Q: The target is an HTH marR-type domain-containing protein from Rhodohalobacter, with this sequence: MHTEANTFSRSVSKHFDSYFKEFGLATSYVEVLIYLKIQGPLIQKEIANHLQLDPSTITRFLKKLQKEGWVVKKKVDERTKIALNSKRAEEVTKLSELYINAEEALSEKLGDKYVETTEKLLRHGNSMFEEATES

The starting minibinder, our first reference, is: MTWREIVFLEAAQGLIERLARQGKPPLSAAEREEFAREARKEIEASKRYEEAKRRVERLARRWTGQ

In silico complex, binder last:
Amino acid sequence: MHTEANTFSRSVSKHFDSYFKEFGLATSYVEVLIYLKIQGPLIQKEIANHLQLDPSTITRFLKKLQKEGWVVKKKVDERTKIALNSKRAEEVTKLSELYINAEEALSEKLGDKYVETTEKLLRHGNSMFEEATES
Amino acid sequence: MTWREIVFLEAAQGLIERLARQGKPPLSAAEREEFAREARKEIEASKRYEEAKRRVERLARRWTGQ
Repeated sequence: MHTEANTFSRSVSKHFDSYFKEFGLATSYVEVLIYLKIQGPLIQKEIANHLQLDPSTITRFLKKLQKEGWVVKKKVDERTKIALNSKRAEEVTKLSELYINAEEALSEKLGDKYVETTEKLLRHGNSMFEEATES
Repeated sequence: MTWREIVFLEAAQGLIERLARQGKPPLSAAEREEFAREARKEIEASKRYEEAKRRVERLARRWTGQ
């Protein structure tokens, strides 16, 4: 299980990452940007929870994205929220298109049923790990 | 909705907005609303984003008098 899961994860990551080379972003950073585009300004915890990222990881991601001009910090109702840099919004739209192109290329390579079934099984397995942490 | 479905719809919305602005002349607010309604129907009828994109681009050409 462990070897196969990690090998598959690295293969999927390599596949997706290749679509974003023009932007110099790994897929996880792209997912943060797309989520912010969809949801608007969010506190850091909301972003981390959606993407299943630990606090240190999301902090590092947001520092890089802010440094490169992808996101800005805003005060909303006395809370610091992370927002997409509006000057880069069309680029994030392009990233969304590249993301879905990468998804569809993966589905063509592995088969639609294979991808759909594998995602359902992974989602279920992940939920079983979460149940063990709380009642 | 799955993350894939959410990203698909986001990409499609961006496509609709871009094509509405790139017209010559650009679509009016009323035209953009009607174009968006028709474009969403084409997207919902498509299995793949690649096909949805082709259908919406063809629709946009009809709106510009091609």

A: Every statement about structure or binding here rests on computation, with nothing measured by experiment.

Q: What does Thr2Asp + Ala11Asn + Arg21Lys + Lys53Tyr do to the binder?

A: Predicted affinity decreases sharply, and the model cannot place the variant on the target with confidence. None of these positions had a steady contact before, so the contacts don't explain the loss.

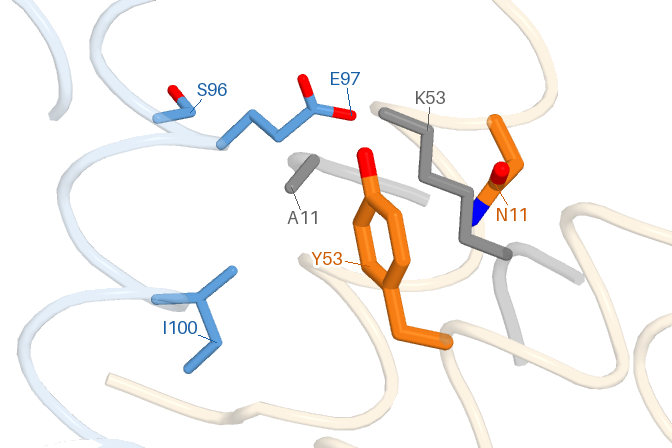
Ala11Asn and Lys53Tyr are overlaid on the earlier pose near target Ser96, Glu97 and Ile100, with old side chains gray, new ones orange and target residues blue. Only one of the repeated predictions is pictured each time, with dashes for its possible hydrogen bonds; the text follows the consensus of the predictions, so the two can differ.

Q: What about Glu50Ala, in helix 3?

A: Predicted affinity increases, and this variant becomes the reference. Glu50 had no stable partner, whereas Ala50 makes a backbone hydrogen bond to target Glu104. Binder Ala11 also comes to rest against target Glu97. Removing a negative charge probably eases the approach to this acidic surface.

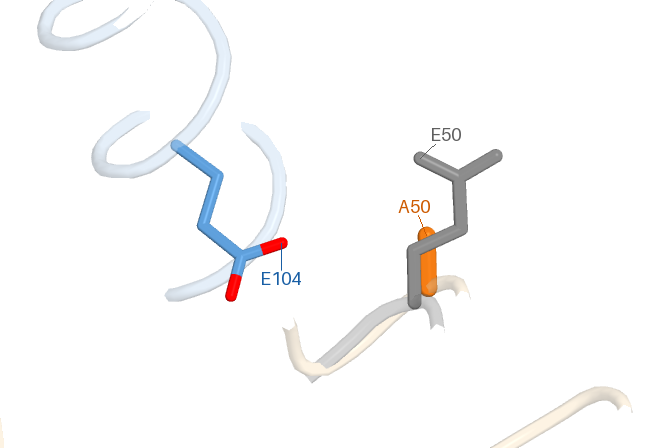
Glu50Ala is shown with target Glu104.

Q: And Trp3Leu, in helix 1?

A: The variant is much less likely to bind, by the model. Trp3 lies against target Glu31, Ile34, Tyr35, His50 and Tyr99, and hydrogen-bonds to Tyr99. Leucine keeps only Glu31, apparently too small to fill the site, and its side chain cannot donate a hydrogen bond. New contacts from binder Ile6 and Glu10 don't compensate.

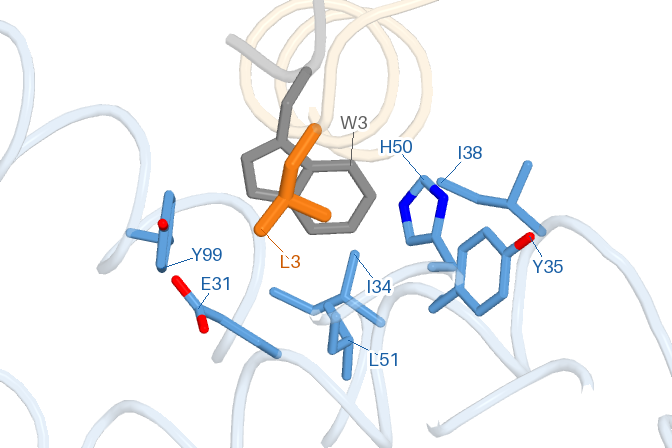
Trp3Leu is shown among target Glu31, Ile34, Tyr35, His50 and Tyr99.

Q: How does Ile6Gln fare, a turn further along?

A: It increases predicted affinity and is carried into the reference. Ile6 packed against target Ile38, while glutamine only grazes Ile38 and Gln39. That packing seems dispensable, though the contacts don't account for the gain.

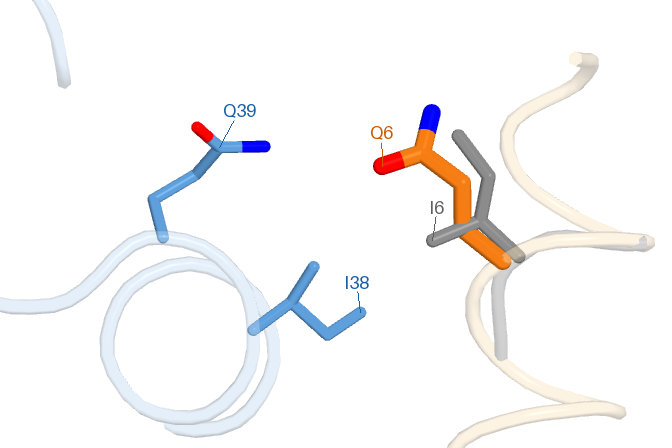
Ile6Gln is shown beside target Ile38 and Gln39.

Q: What follows from Val7Ile + Glu10Gln + Lys47Ile + Ala50Arg?

A: Predicted affinity decreases, so the reference stands. Ile7 touches target Ile34, Ser96 and Tyr99 just as valine did. Gln10 gives up the salt bridge to target Lys37, and Ile47 the one to target Asp112, while Arg50 gains one to target Glu108. Binder Trp3 also loses its packing and hydrogen bond with target Tyr99. That may matter, but no single mutation can be blamed.

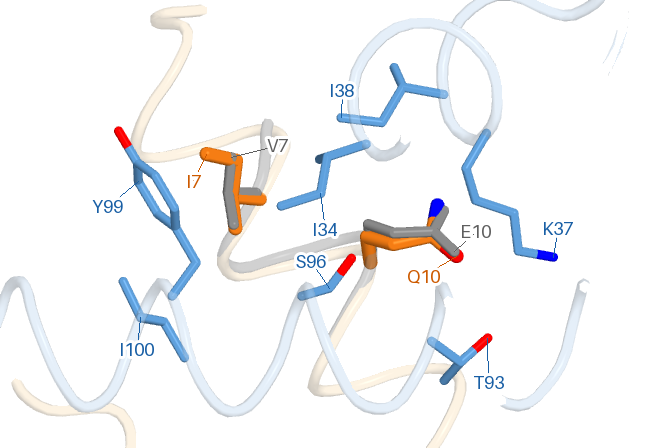
Val7Ile and Glu10Gln are shown near target Ile34, Lys37, Ile38, Ser96 and Tyr99.

Q: What does Arg48Asn do, in the loop before helix 3?

A: By the model, binding becomes far less likely, and no reliable pose emerges. Arg48 rested on target Glu104 and formed a salt bridge with target Asp112, which neutral asparagine cannot do.

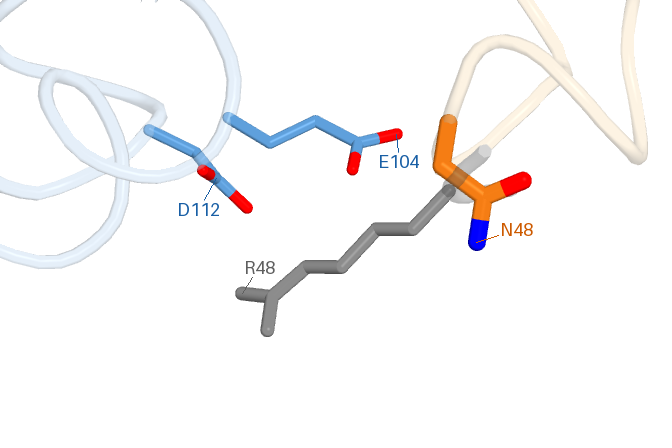
Arg48Asn is shown with target Glu104 and Asp112.

Q: And Leu9Arg + Gly23Ala + Glu33Ala + Arg48Asn?

A: Predicted affinity increases, and all four mutations enter the reference. Asn48 still rests on target Glu104 without the bridge to Asp112, so that bridge cannot be essential in every setting. The other positions have no lasting target contact before or after. They may act through the binder's fold or overall charge, but the contacts don't explain the reversal.

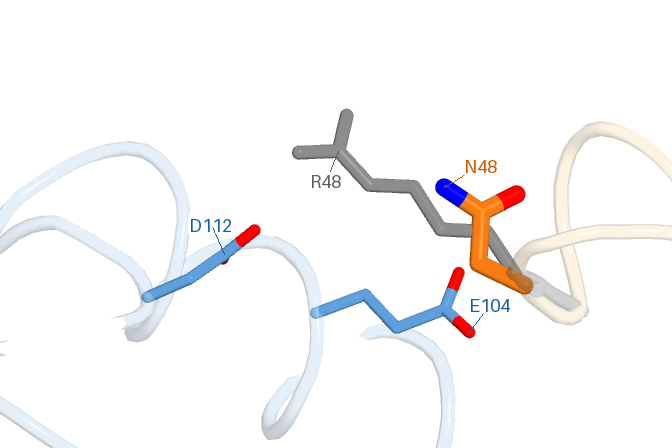
Arg48Asn is shown in this combined variant with target Glu104 and Asp112.

Q: What happens with Phe8Ile, in helix 1?

A: There is a large decrease in predicted affinity. Both residues pack against target Ile100, and binder Arg18 even gains a salt bridge to target Glu97, so the contacts alone give no reason. A flat aromatic ring may cover Ile100, or support the binder's fold, better than a short branched chain.

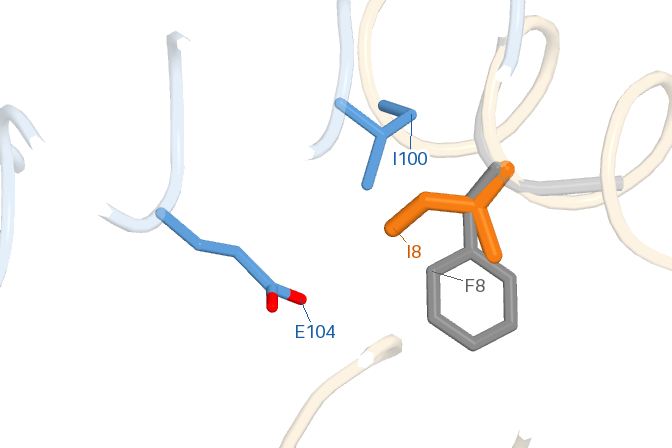
Phe8Ile is shown with target Ile100 and Glu104.

Q: How about Arg4Lys + Glu10Asp + Tyr49Leu + Ala50Tyr?

A: This variant is much less likely to bind, by the model. Lys4 keeps the salt bridges to target Glu103 and Glu119. The shorter Asp10 keeps its bridge to target Lys37 and hydrogen-bonds to Ser96, but leaves Ile38. Leu49 retains only target Ile100, losing tyrosine's hold on Glu97, and positions 49 and 50 both lose their backbone hydrogen bonds to target Glu104. Binder Lys53 parts from Glu97 too. Disruption around the loop is a plausible cause, though it isn't isolated.

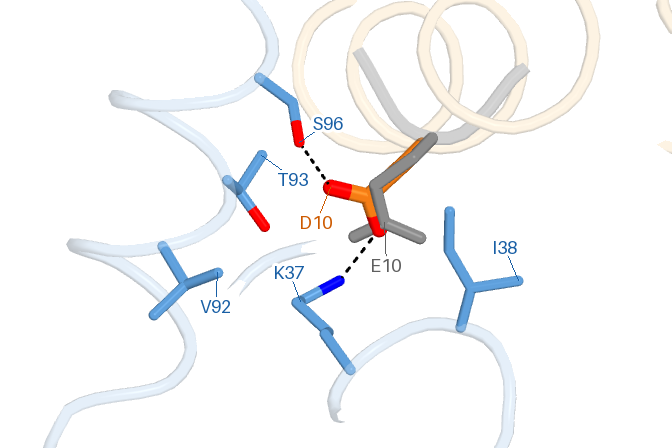
Glu10Asp is shown near target Lys37, Ile38 and Ser96.

Q: What about Arg4Lys + Asn48Gln + Tyr49Trp + Lys53Glu?

A: Predicted affinity decreases steeply. Lys4 and Gln48 preserve the earlier contacts. Trp49 keeps tyrosine's packing and backbone bond but lacks its hydrogen bond to target Glu97. In helix 3, Glu53 replaces a salt bridge to Glu97 with a nearby like charge, and Ala50 loses its bond to target Glu104. Repulsion probably contributes, although the mutations can't be separated.

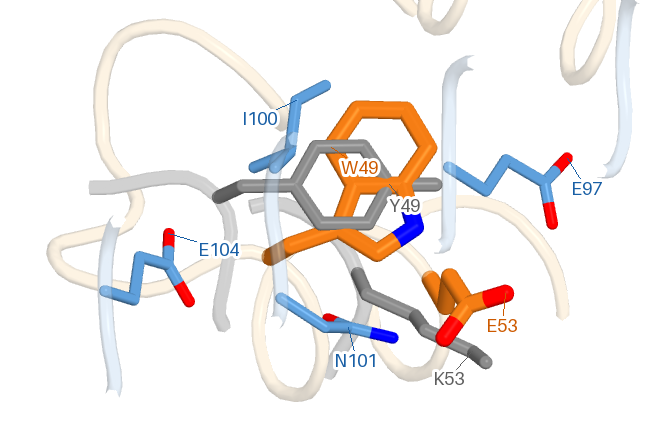
Tyr49Trp and Lys53Glu are shown with target Glu97, Ile100 and Glu104.

Q: And Tyr49Asn on its own?

A: The model makes binding far less likely. Tyr49 packs against target Glu97 and Ile100, hydrogen-bonds to Glu97, and binds Glu104 through its backbone. Asparagine merely brushes Ile100 and Glu104. Binder Trp3, Arg21 and Asn48 lose contacts as well, suggesting that the tyrosine helps seat the whole binder.

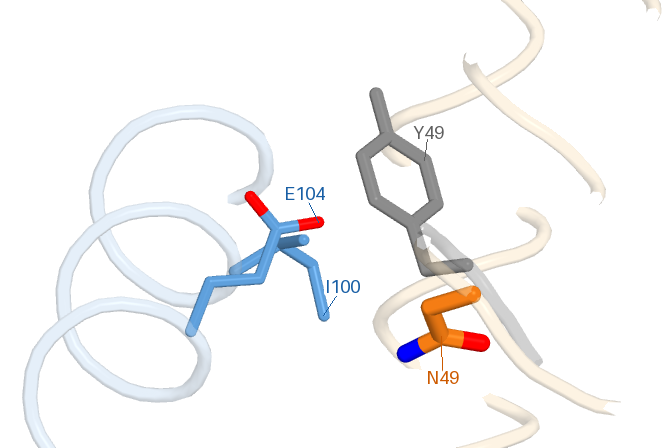
Tyr49Asn is shown near target Ile100 and Glu104, with the old binder overlaid on the new pose.

Q: What does Trp3Glu + Arg4Tyr + Gln6Ile + Lys53Arg give?

A: It gives a large decrease in predicted affinity. Of tryptophan's partners, Glu3 keeps only a faint touch on target His50. Tyr4 trades the salt bridges to target Glu103 and Glu119 for wider packing and a hydrogen bond to Glu104. Ile6 packs against target Ile38 again, and Arg53 maintains the bridge to target Glu97. Given Trp3Leu, losing the tryptophan is a likely contributor.

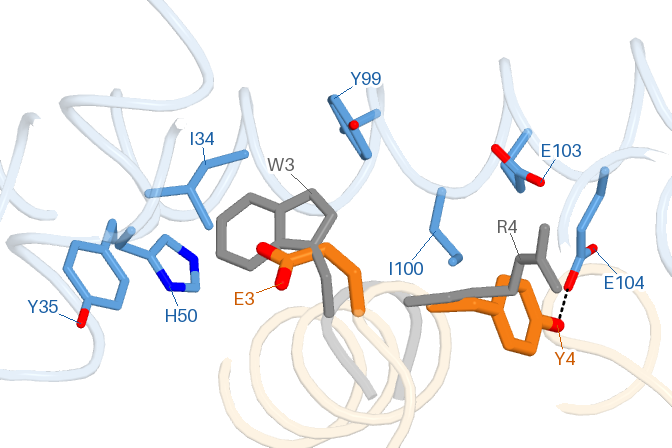
Trp3Glu and Arg4Tyr are shown near target Tyr35, His50, Tyr99, Glu103 and Glu104.

Q: How does Glu10Ile fare?

A: Predicted affinity is about the same, and the reference stays. Isoleucine loses the salt bridge to target Lys37 but still lies against Lys37, Ile38 and Ser96. Binder Trp3 and Gln6 gain packing on Ile38, while Phe8 and Ala11 lose contacts. Hydrophobic contact may be standing in for the charge pair.

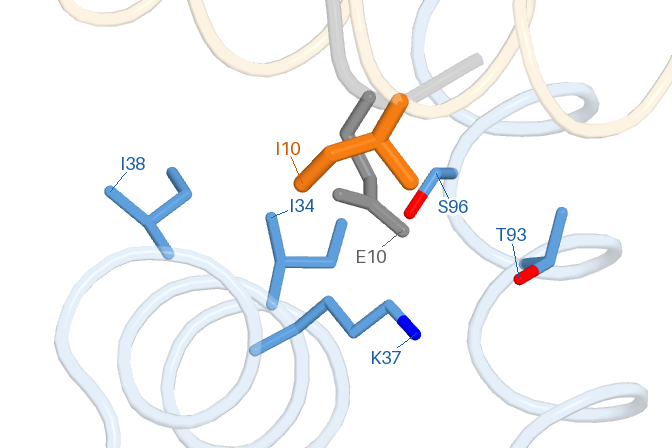
Glu10Ile is shown with target Lys37, Ile38 and Ser96.

Q: What about Gln6Leu + Val7Ala + Glu10Met + Ala50Glu?

A: Binding is much less likely, by the model, which finds no trustworthy pose. Alanine shortens the side chain that met target Ile34, Ser96 and Tyr99, methionine cannot form a salt bridge to target Lys37, and Glu50 restores the charge whose removal helped earlier. Without a pose, these remain possible explanations only.

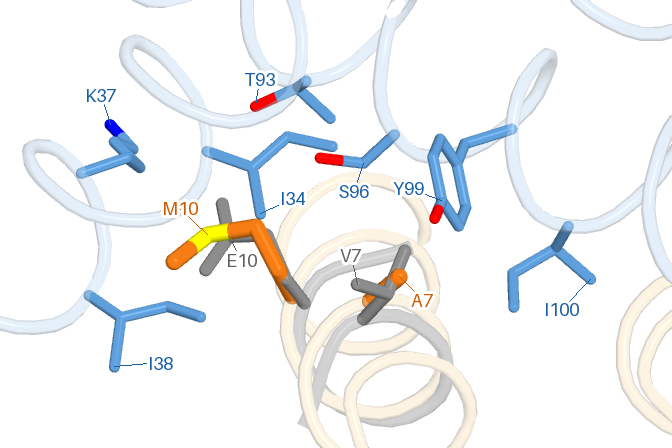
Val7Ala and Glu10Met are shown near target Ile34, Lys37, Ile38, Ser96 and Tyr99.

Q: And Gln6Leu alone?

A: Predicted affinity is essentially unchanged, so Gln6 stays. Leucine packs against target Ile38, which glutamine only skimmed, to no evident benefit. Since leucine is tolerated, the earlier gain from Ile6Gln probably wasn't simply a matter of polarity.

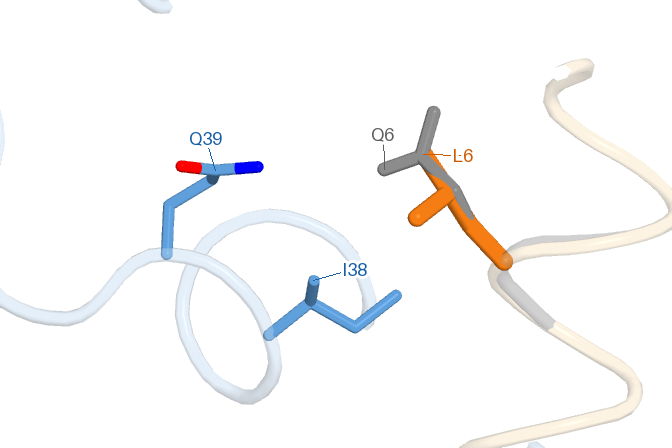
Gln6Leu is shown beside target Ile38 and Gln39.

Q: What comes of Phe8Tyr + Glu44Asp + Ala50Arg + Arg58Ala?

A: Predicted affinity holds roughly level, and the reference is kept. Tyr8 packs against target Ile100 as phenylalanine did, consistent with a preference for a ring. Arg50 keeps the backbone bond to target Glu104 and adds a salt bridge to Glu108, and binder Arg18 pairs with target Glu97, without net gain. Positions 44 and 58 make no regular target contact either way.

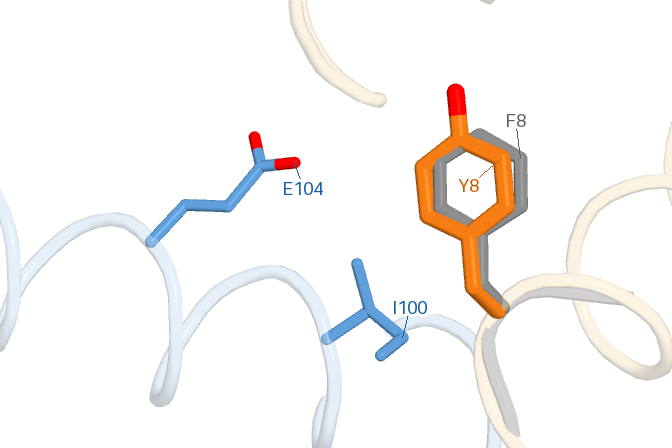
Phe8Tyr is shown with target Ile100 and Glu104.

Q: Which design is best overall?

A: It is the reference carrying Ile6Gln + Leu9Arg + Gly23Ala + Glu33Ala + Arg48Asn + Glu50Ala. Its predicted affinity is far higher than the starting design's, and its interface is modelled with confidence. Its sequence is: MTWREQVFREAAQGLIERLARQAKPPLSAAERAEFAREARKEIEASKNYAEAKRRVERLARRWTGQ

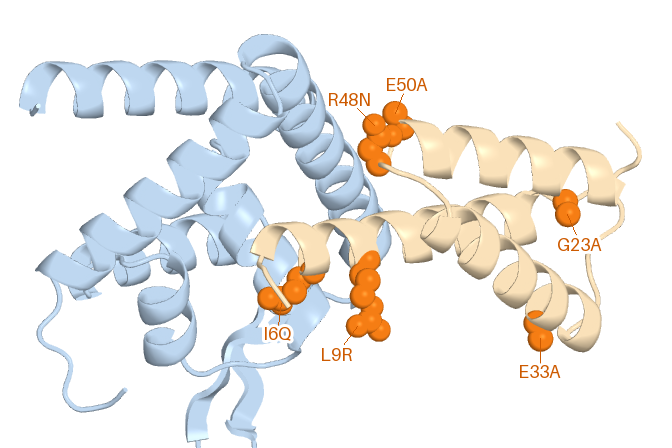
The final complex is shown with the target pale blue, the binder pale orange and the side chains that differ from the start as orange spheres.

Q: What does this target want from a binder?

A: The predictions favor aromatic side chains at three binder positions: Trp3 against target Ile34, Tyr35, His50 and Tyr99, Phe8 or perhaps tyrosine on Ile100, and Tyr49 across Glu97 and Ile100. Val7 adds compact hydrophobic packing, though it is never varied alone.

Around these, the modelled interface pairs positive binder residues with target acids: Arg4 with Glu103 and Glu119, Arg21 with Glu90, and Lys53 with Glu97. The backbone at positions 49 and 50 bonds to target Glu104, with alanine favored over glutamate at 50. Position 10 accepts glutamate or isoleucine, and position 6 glutamine or leucine.

The predictions argue against smaller, nonaromatic residues at 3, 8 and 49, and against negative charge at 50 and probably 53. Extra salt bridges don't guarantee higher predicted affinity, and Arg48Asn shows that a mutation's modelled effect can depend on what accompanies it.